# Maturing a Nanobody Against an IraD/Gp25-like Domain

The surface covered by the binder is mostly helical. Acidic side chains stand beside nonpolar and aromatic ones, so a good partner must answer both negative charge and greasy patches. The target is the IraD/Gp25-like domain-containing protein from Desulfurobacterium indicum, and the binder is a nanobody. All structures and binding effects described here are computed predictions, not laboratory measurements.

Target sequence: MVEGIEDLRQRVRIVLETPKGFDPHRPEFGSNIWQWLDRPFTEAMPNVIAEAYEAIERWITDFKVSQIKVEEANENGRFFFSIRGIWNGEAVEVEV

Starting nanobody sequence: EVQLVESGGGLVQAGGSLRLSCVASGITLANHRLAWYRQPPGNERDWVATIVGSFTLYADSVKGRFTVSRDNAKNTLYLQMNSLEPEDTATYYCWDKQDDIWGQGTLVTVSS

The two are predicted to dock like this:
């Protein structure tokens, strides 16, 4: 059983890593971040952050995001997120 | 008819300020992902700022000088530009992601 902030981190990871349409019971669940993996980082960055914000706002309603930072993972082209916000009345930061 | 119309551009001296407006008709901008882009003369279009909900993002080159905001009652997106530099000279465009529409642009010229 996962509790506390680790539960939040797992929920955030799942929503960001699940392509929309992957879950047939919830075709709107997830994000379209994957569409930006082959784009130059300077072009992708604002859209990846906005995609992440929208996905969290829609699906993780107990987490009020105030800041998202993104870095491209070395050599893999995979995005790394640092997300700050308010969860259960407290300021938290999750990394996914 | 769905339109975005930018205004507020013009000639300004370096160090000056301008506020750009982007007024929408035929759609509502509330809860939409909205952005400002700019195209310097002879160059490609560059991202400037994005607003989605209360969340805002800025290109490094304008951070601290530009502020994007939205007035849902007026169905208008704003870009407040302070401490303008000649390098900010460009045609500025607004973009609505959900409807995938662009305005026609407003020219900003910053002279030294």
């Amino acid at each position: 059983m996962v509790e506390g902030i680790e539960d939040l981190r797992q929920r955030v990871r799942i929503v960001l890593e699940t392509p929309k349409g992957f879950d047939p019971h919830r075709p709107e669940f997830g994000s379209n971040i994957w569409q930006w993996l082959d784009r130059p980082f300077t072009e992708a960055m604002p859209n990846v952050i906005a995609e992440a914000y929208e996905a969290i706002e829609r699906w993780i309603t107990d987490f009020k995001v105030s800041q998202i930072k993104v870095e491209e993972a070395n050599e893999n082209g995979r995005f790394f997120f640092s997300i700050r916000g308010i969860w259960n009345g407290e300021a938290v930061e999750v990394e996914v | 008819e769905v339109q975005l119309v930018e205004s507020g551009g013009g000639l300004v001296q370096a160090g000056g300020s301008l506020r750009l407006s982007c007024v929408a008709s035929g759609i509502t901008l509330a809860n939409h992902r909205l952005a400002w882009y700019r195209q310097p003369p002879g160059n490609e279009r560059d991202w400037v700022a994005t607003i989605v909900g209360s969340f805002t993002l800025y290109a490094d080159s304008v951070k601290g000088r530009f502020t994007v905001s939205r007035d849902n009652a007026k169905n208008t997106l704003y870009l407040q530009m302070n401490s303008l530099e000649p390098e900010d000279t460009a045609t500025y465009y607004c973009w609505d992601k959900q409807d995938d529409i662009w305005g026609q642009g407003t020219l900003v010229t910053v002279s030294s």

Residues are numbered sequentially along each chain. In the starting model, the binder's R33, in CDR1, hydrogen-bonds to the target's N47, packs against A50 and E51, and forms salt bridges with E51 and E54. Most other contacts come from CDR2: V52 lies against the target's Y53 and E54, F55 reaches I49, Y53, Q67 and I68, and L57 covers P46 and I49. The framework residue W47 adds packing on the target's M45 and P46.

Each variant below changes the parent sequence, meaning the best design so far. Before reading past the mutations, try to predict the result.

## N31T + F55L

N31 in CDR1 has no lasting contact with the target. F55 in CDR2 packs against the target's I49, Y53, Q67 and I68. The mutations swap one small polar residue for another and an aromatic ring for a smaller aliphatic chain.

The variant is a better predicted binder, so both mutations enter the parent sequence. L55 keeps only the Y53 contact, and T31 still touches nothing steadily. Nearby, however, S54 gains hydrogen bonds to the target's Y53 through both its backbone and its side chain, and V52 gains packing on A50. These new contacts may outweigh the lost ring packing, but the pair leaves the credit shared.

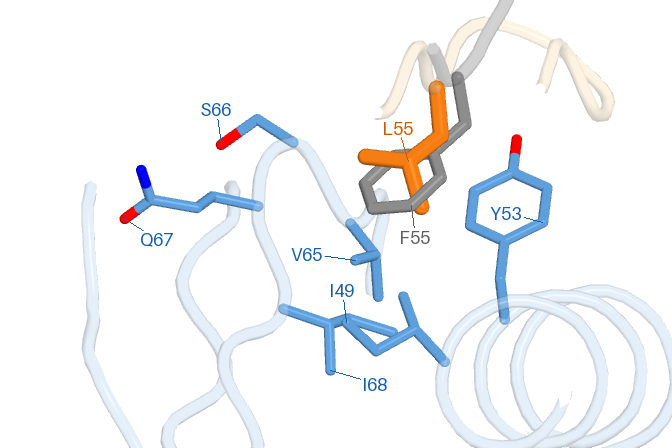
F55L beside the target's I49, Y53, Q67 and I68, with the old side chain in gray, the new one in orange and target residues in blue. These views use one predicted model apiece and draw its polar contacts as dashes; the discussion ignores those that don't recur across predictions.

## L55H + Q98D

L55 now packs on the target's Y53, while Q98 in CDR3 makes only slight contact with E54. Histidine brings a polar ring to the first position, and aspartate brings negative charge to the second.

This variant is predicted to bind much more weakly, and the parent sequence stays unchanged. The model gives no dependable placement for the binder, so new contacts cannot be read. Placing D98 near the acidic E54 could add repulsion, though L55H may be equally responsible.

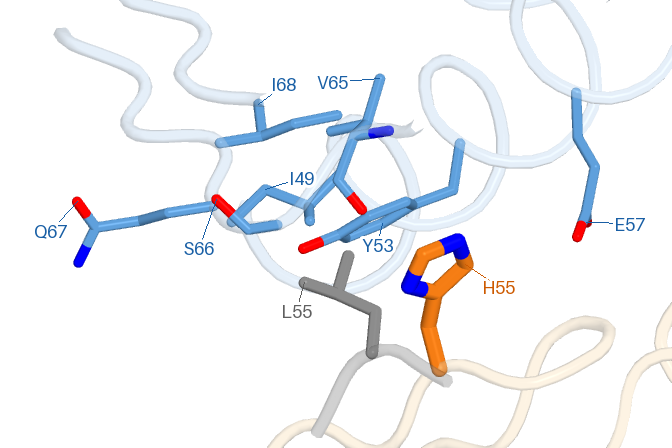
L55H shown with the target's I49, Y53, E57 and I68.

## S54R + L57F

S54 makes its backbone and side-chain hydrogen bonds to the target's Y53. L57, also in CDR2, packs on P46 and I49. One mutation introduces a long, charged side chain; the other replaces leucine with an aromatic residue.

Predicted affinity is far lower, and neither mutation is kept. No reliable arrangement emerges from the model. Both replacements are bulkier than the originals, which may be hard to fit here, but the variant cannot say which one matters more.

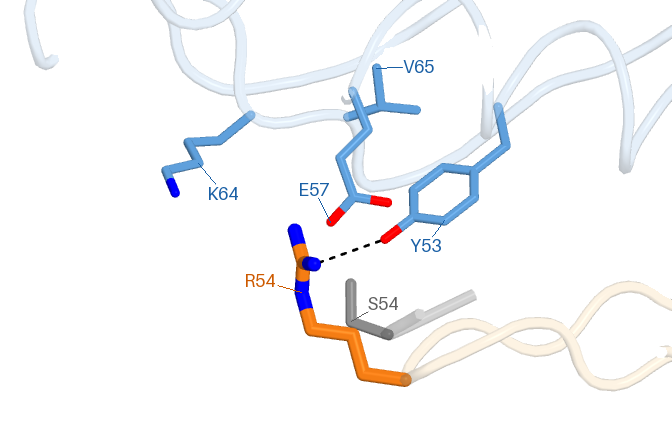
S54R near the target's Y53, E57, K64 and V65.

## R33M + L57F

R33 hydrogen-bonds to the target's N47, packs on A50 and forms salt bridges with E51 and E54. L57 still covers P46 and I49. Methionine would remove the positive charge, while phenylalanine would put a ring at position 57.

Together the mutations are predicted to be very harmful, and the parent sequence is retained. The binder's position is too uncertain to assign new contacts. Methionine cannot form R33's salt bridges, a plausible cost in this binding arrangement, but L57F is changed at the same time.

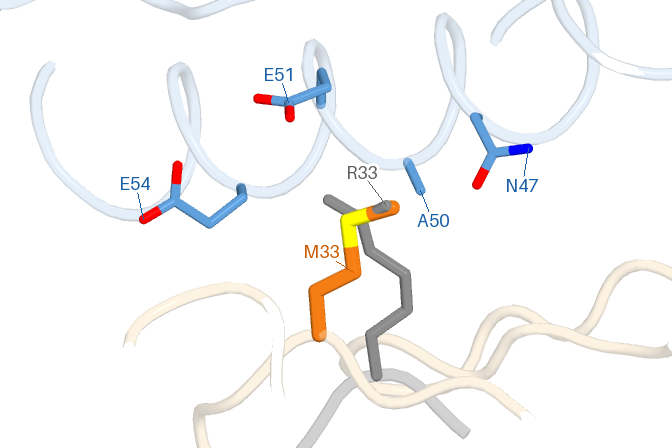
R33M facing the target's N47, A50, E51 and E54.

## R33H + S54W

The same R33 contacts are at stake, along with S54's two hydrogen bonds to the target's Y53. Histidine is a shorter side chain that is usually less positively charged than arginine; tryptophan is far larger than serine.

The variant is a much poorer predicted binder and is set aside. Its pose cannot be trusted in detail. Weaker charge pairing at position 33 is one possible reason, but the bulk of W54 could also contribute.

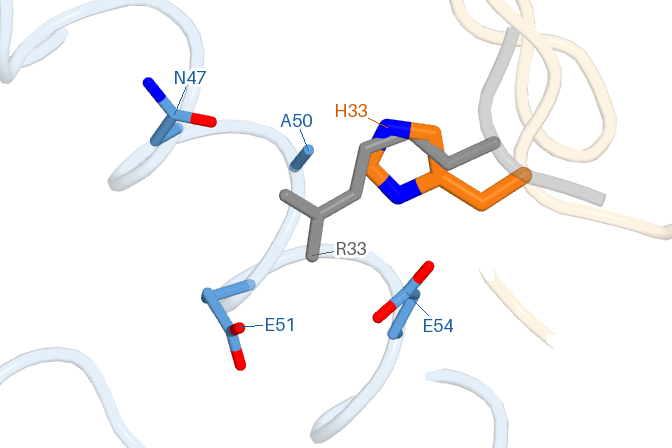
R33H beside the target's N47, A50, E51 and E54.

## V52R + L57E

V52 packs on the target's A50, Y53 and E54, and L57 on P46 and I49. Both mutations replace a nonpolar CDR2 side chain with a charged one, positive at position 52 and negative at position 57.

They are predicted to weaken binding greatly, so V52 and L57 remain. The model finds no settled interface to inspect. Putting charge where nonpolar packing had been is a likely problem, without showing which substitution does more damage.

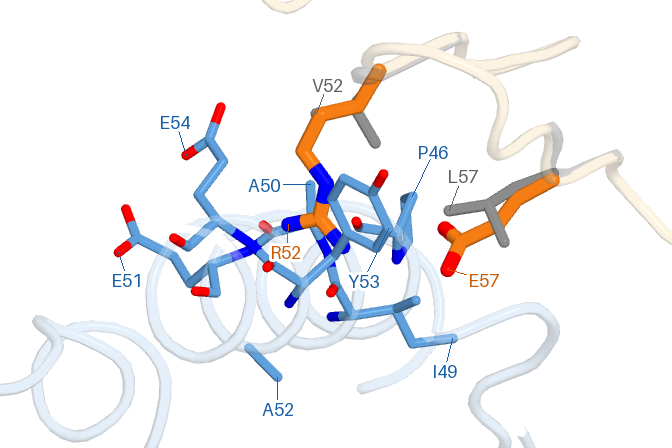
V52R and L57E, laid onto the earlier design's pose, near the target's P46, I49, A50, Y53 and E54.

## R33N + T50R

R33 still carries its hydrogen bond and paired charges. T50 in CDR2 only grazes the target's P46. Here asparagine replaces the arginine, while a new arginine appears at position 50.

The result is far lower predicted affinity, and the parent sequence does not change. With the binder's placement unresolved, there is no evidence that R50 takes over the old role. N33 is polar but uncharged, so it cannot recreate the salt bridges; that loss may contribute.

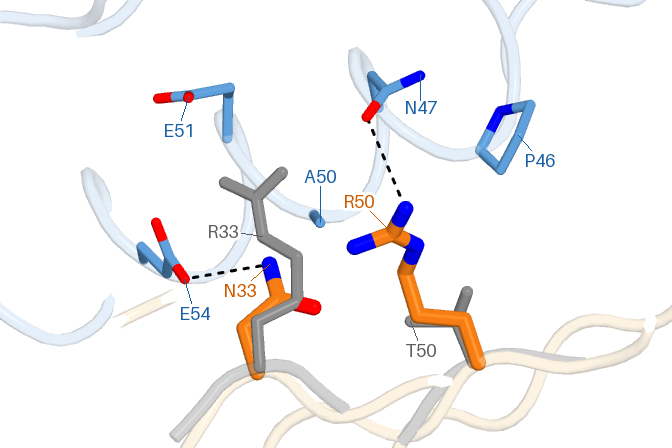
R33N and T50R around the target's P46, N47, A50, E51 and E54.

## S54I + L55I

S54 hydrogen-bonds to the target's Y53 through backbone and side chain, and neighboring L55 packs on that same tyrosine. Both positions become isoleucine.

This is a poorer predicted binder, though the drop is less severe than a large loss, and the parent sequence carries on. I55 preserves packing on Y53. I54 instead packs on S66, both hydrogen bonds from position 54 disappear, and W47 loses M45. Isoleucine's side chain cannot hydrogen-bond, which offers a reasonable partial explanation for the weaker prediction.

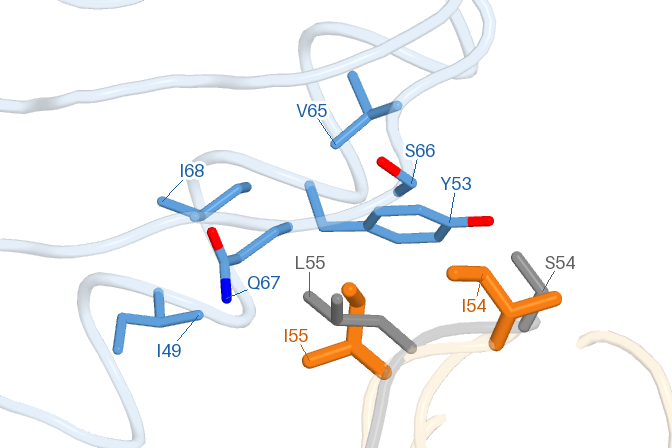
S54I and L55I near the target's Y53, S66, Q67 and I68.

## L55F + L57A

L55 packs on the target's Y53, and L57 on P46 and I49. One mutation restores the starting sequence's phenylalanine at position 55; the other trims position 57 to alanine.

Binding is predicted to be much weaker, and both leucines stay. No stable contact pattern can be read from the model. Alanine offers less nonpolar surface than leucine, which may hurt packing, but the paired change prevents a firm assignment.

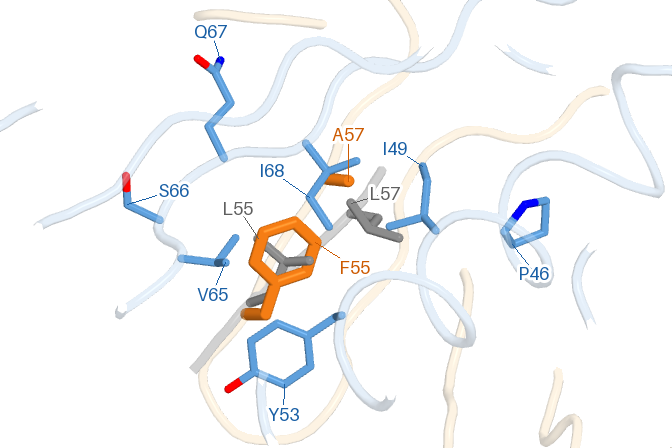
L55F and L57A beside the target's P46, I49, Y53 and I68.

## R33W + V52L

R33 pairs with the target's E51 and E54, bonds to N47 and packs on A50. V52 packs on A50, Y53 and E54. Tryptophan brings a large aromatic ring without a charge, while leucine modestly enlarges a nonpolar side chain.

The pair is predicted to be strongly harmful, leaving the parent sequence as it was. The modelled placement is too unclear to show what either new residue touches. Loss of R33's charge may contribute, but the separate effect of V52L remains unknown.

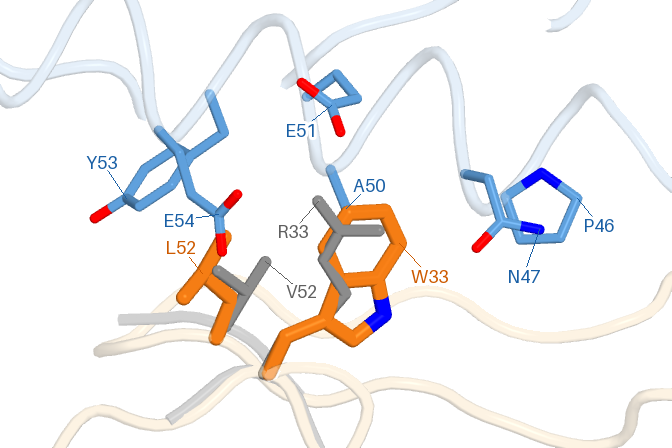
R33W and V52L, laid onto the earlier design's pose, near the target's N47, A50, E51, Y53 and E54.

## R33F + G53F

R33 has the same charged and polar contacts as before. G53 in CDR2 only brushes the target's Y53. Both become phenylalanine, giving up a positive charge and adding two aromatic rings.

The variant is predicted to bind more tightly, and both mutations join the parent sequence. The binder shifts on the surface. F33 packs on the target's W36, N47, A50 and E51, while F53 covers Y53, E54, E57 and R58. T31 gains a backbone hydrogen bond to R58, and Y37 packs on and hydrogen-bonds to E43. W47 loses M45, V52 loses Y53, and S54 loses its backbone bond but keeps the side-chain one. The added aromatic packing may compensate for R33's lost salt bridges in this new pose.

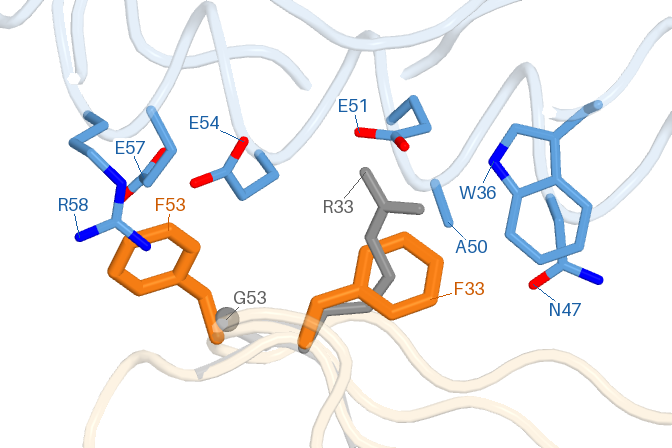
R33F and G53F among the target's W36, A50, E51, E54, E57 and R58, with the old binder laid onto the new pose.

## T50Y + K97L

In the updated parent sequence, T50 hydrogen-bonds to the target's N47. K97 in CDR3 hydrogen-bonds to Q35, packs on W36 and forms a salt bridge with E51. The mutations enlarge position 50 and replace the lysine with an uncharged leucine.

Predicted affinity falls sharply, so T50 and K97 are retained. The model does not define a usable new interface. Leucine cannot replace K97's salt bridge, a likely cost, although T50Y may also disturb the fit.

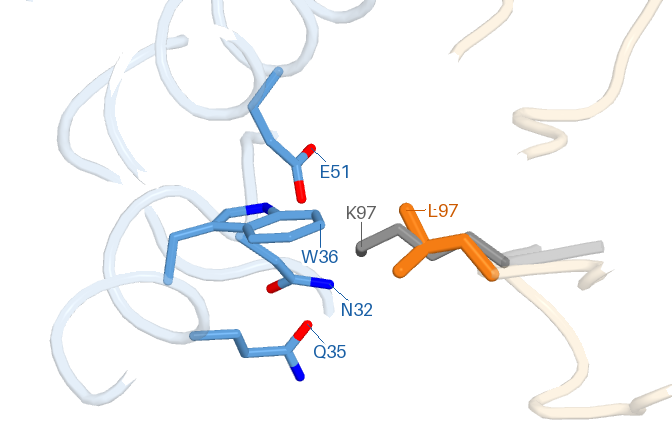
K97L, laid onto the earlier design's pose, near the target's N32, Q35, W36 and E51.

## L55F + L57I

L55 now packs on the target's A50 and Y53, while L57 packs on P46 and A50. The variant introduces a ring at position 55 and rearranges the aliphatic side chain at position 57.

It is a far poorer predicted binder, and the parent sequence is unchanged. No dependable pose reveals the replacement contacts. Since leucine and isoleucine are both nonpolar, broad chemistry alone does not explain the loss; the effects of the two mutations remain entangled.

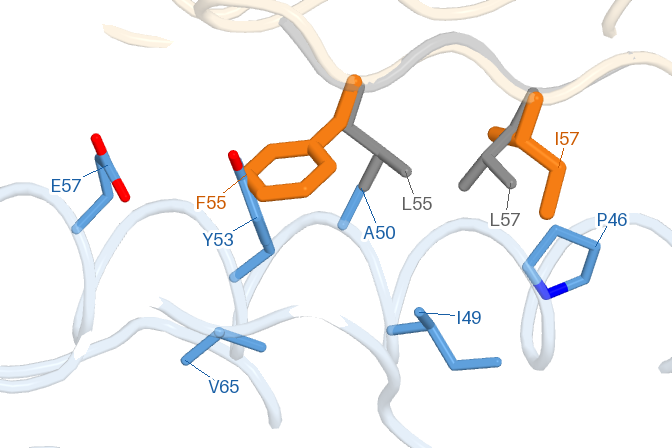
L55F and L57I, laid onto the earlier design's pose, beside the target's P46, I49, A50 and Y53.

## S54D + T56V

S54 hydrogen-bonds to the target's Y53, whereas T56, nearby in CDR2, has no steady target contact. Aspartate adds negative charge at position 54, and valine removes a hydroxyl at position 56.

This variant is predicted to strengthen binding, and both mutations are carried forward. D54 keeps the hydrogen bond to Y53, V56 still lacks a steady contact, and Q98 loses a hydrogen bond to E54. The contacts show that D54 is compatible with this spot, but they do not explain the improvement.

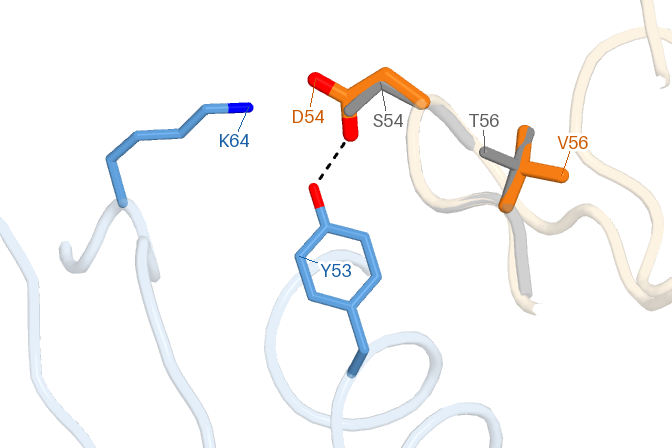
S54D and T56V near the target's Y53 and K64.

## L57I + K97N

L57 packs on the target's P46, I49 and A50. K97 hydrogen-bonds to Q35, packs on W36 and pairs with E51. Isoleucine preserves nonpolar character, while asparagine removes the lysine's charge.

The mutations are predicted to be highly damaging, so the parent sequence remains in place. The binder has no convincing modelled location. N97 cannot make the salt bridge to E51, which may matter, but L57I is not tested separately.

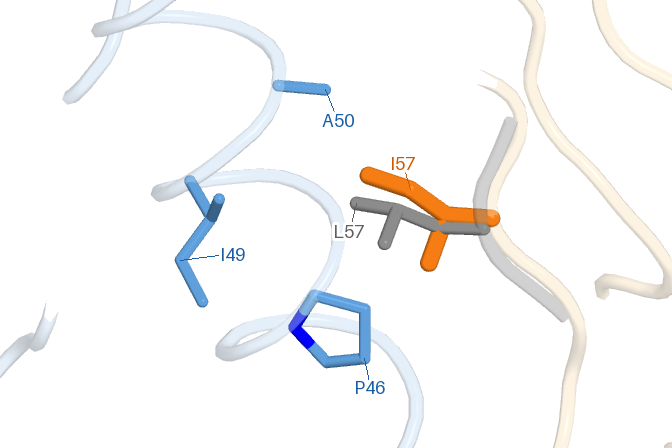
L57I, laid onto the earlier design's pose, near the target's P46, I49 and A50.

## F33R + K97Y

F33 packs on the target's W36, A50 and E51. K97 retains its hydrogen bond to Q35, packing on W36 and salt bridge with E51. This variant restores arginine at position 33 and places tyrosine at position 97.

It is predicted to bind much more weakly, and neither mutation is adopted. Here the contacts can be read: R33 packs on A50 and E51 and forms salt bridges with E51 and E54, while Y97 hydrogen-bonds to E51. V52 gains Y53, but T31 loses R58 and Y37 loses E43. Restoring charge at position 33 does not rescue the pair; losing K97's charged contact and the surrounding interactions may contribute.

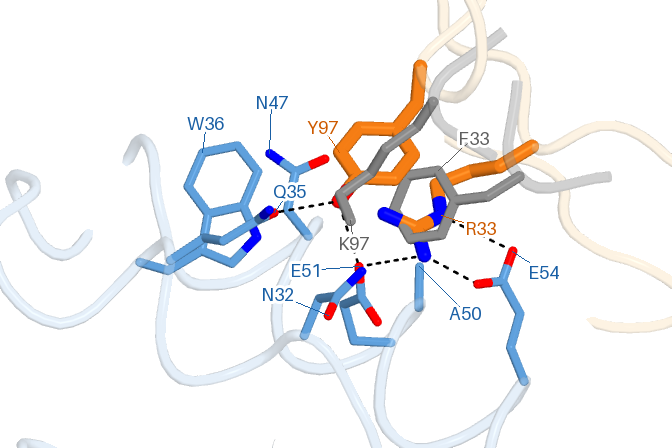
F33R and K97Y beside the target's Q35, W36, A50, E51 and E54.

## K97N + Q98H

K97 connects to the target's Q35, W36 and E51, while Q98 makes a glancing contact with R58. One mutation removes lysine's charge, and the other puts a ring at position 98.

Binding is predicted to be much weaker, leaving the parent sequence untouched. The interface cannot be resolved well enough to trace either replacement. As before, asparagine cannot supply the charge paired with E51, a plausible but unisolated reason.

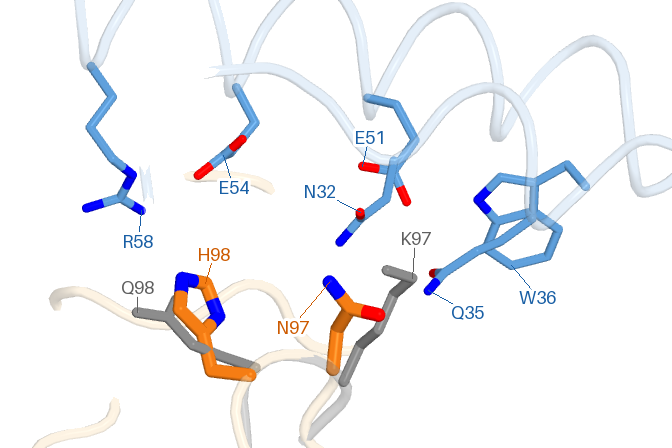
K97N and Q98H, laid onto the earlier design's pose, near the target's Q35, W36, E51 and R58.

## L57E + W95T

L57 packs on the target's P46, I49 and A50, and W95 in CDR3 packs on W36. Glutamate puts negative charge in the first setting; threonine replaces a large aromatic side chain in the second.

The variant is a much poorer predicted binder, and the parent sequence stands. The model offers no reliable replacement interface. Loss of nonpolar packing at both sites could explain the direction, but not how much each mutation contributes.

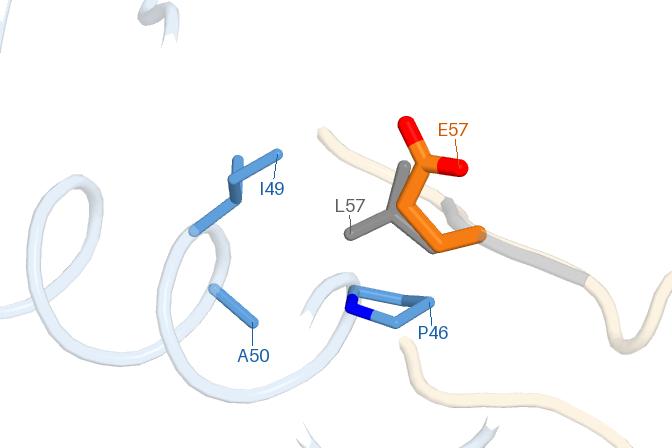
L57E, laid onto the earlier design's pose, beside the target's P46, I49 and A50.

## The resulting design

The best predicted binder is the parent sequence carrying N31T, F55L, R33F, G53F, S54D and T56V. Its predicted affinity is far higher than that of the starting design.

Final nanobody sequence: EVQLVESGGGLVQAGGSLRLSCVASGITLATHFLAWYRQPPGNERDWVATIVFDLVLYADSVKGRFTVSRDNAKNTLYLQMNSLEPEDTATYYCWDKQDDIWGQGTLVTVSS

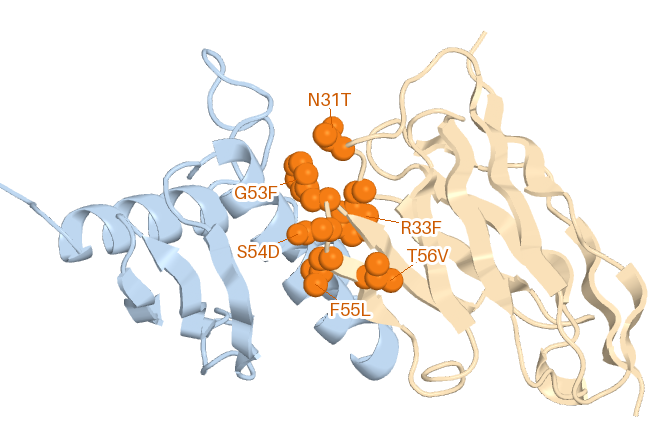
The whole final complex, with the target in pale blue, the binder in pale orange and side chains that differ from the start as orange spheres.

## What this target wants from a binder

The predictions favor aromatic packing by F33 and F53 across the helical surface, supported by W95 against the target's W36. F33 and F53 enter together, so their separate value is unknown. Other replacements of the original R33 accompany large losses, also in paired variants; removing its charge is not a generally safe move. In the final pose, K97 supplies a positive charge opposite E51. Every tested replacement of K97 accompanies a large loss, though never alone.

Within CDR2, position 54 favors a small polar residue that can hydrogen-bond to the target's Y53: serine and aspartate fit the successful designs, while isoleucine, arginine and tryptophan appear in poorer ones. Leucine is the favored choice at position 55, but its benefit over phenylalanine is not isolated. L57 meets the nonpolar surface around P46, I49 and A50; no tested replacement improves the prediction, including other nonpolar residues. Keeping V52 and T50 is also the cautious choice, since their tested changes occur only in much weaker predicted binders.

The modelled evidence therefore favors nonpolar and aromatic packing combined with a well-placed positive charge. It advises against putting charge at position 57, losing K97's charge or adding bulk at position 54. Position 98 deserves caution too, because neither tested change helps. Single mutations would be needed to separate these effects.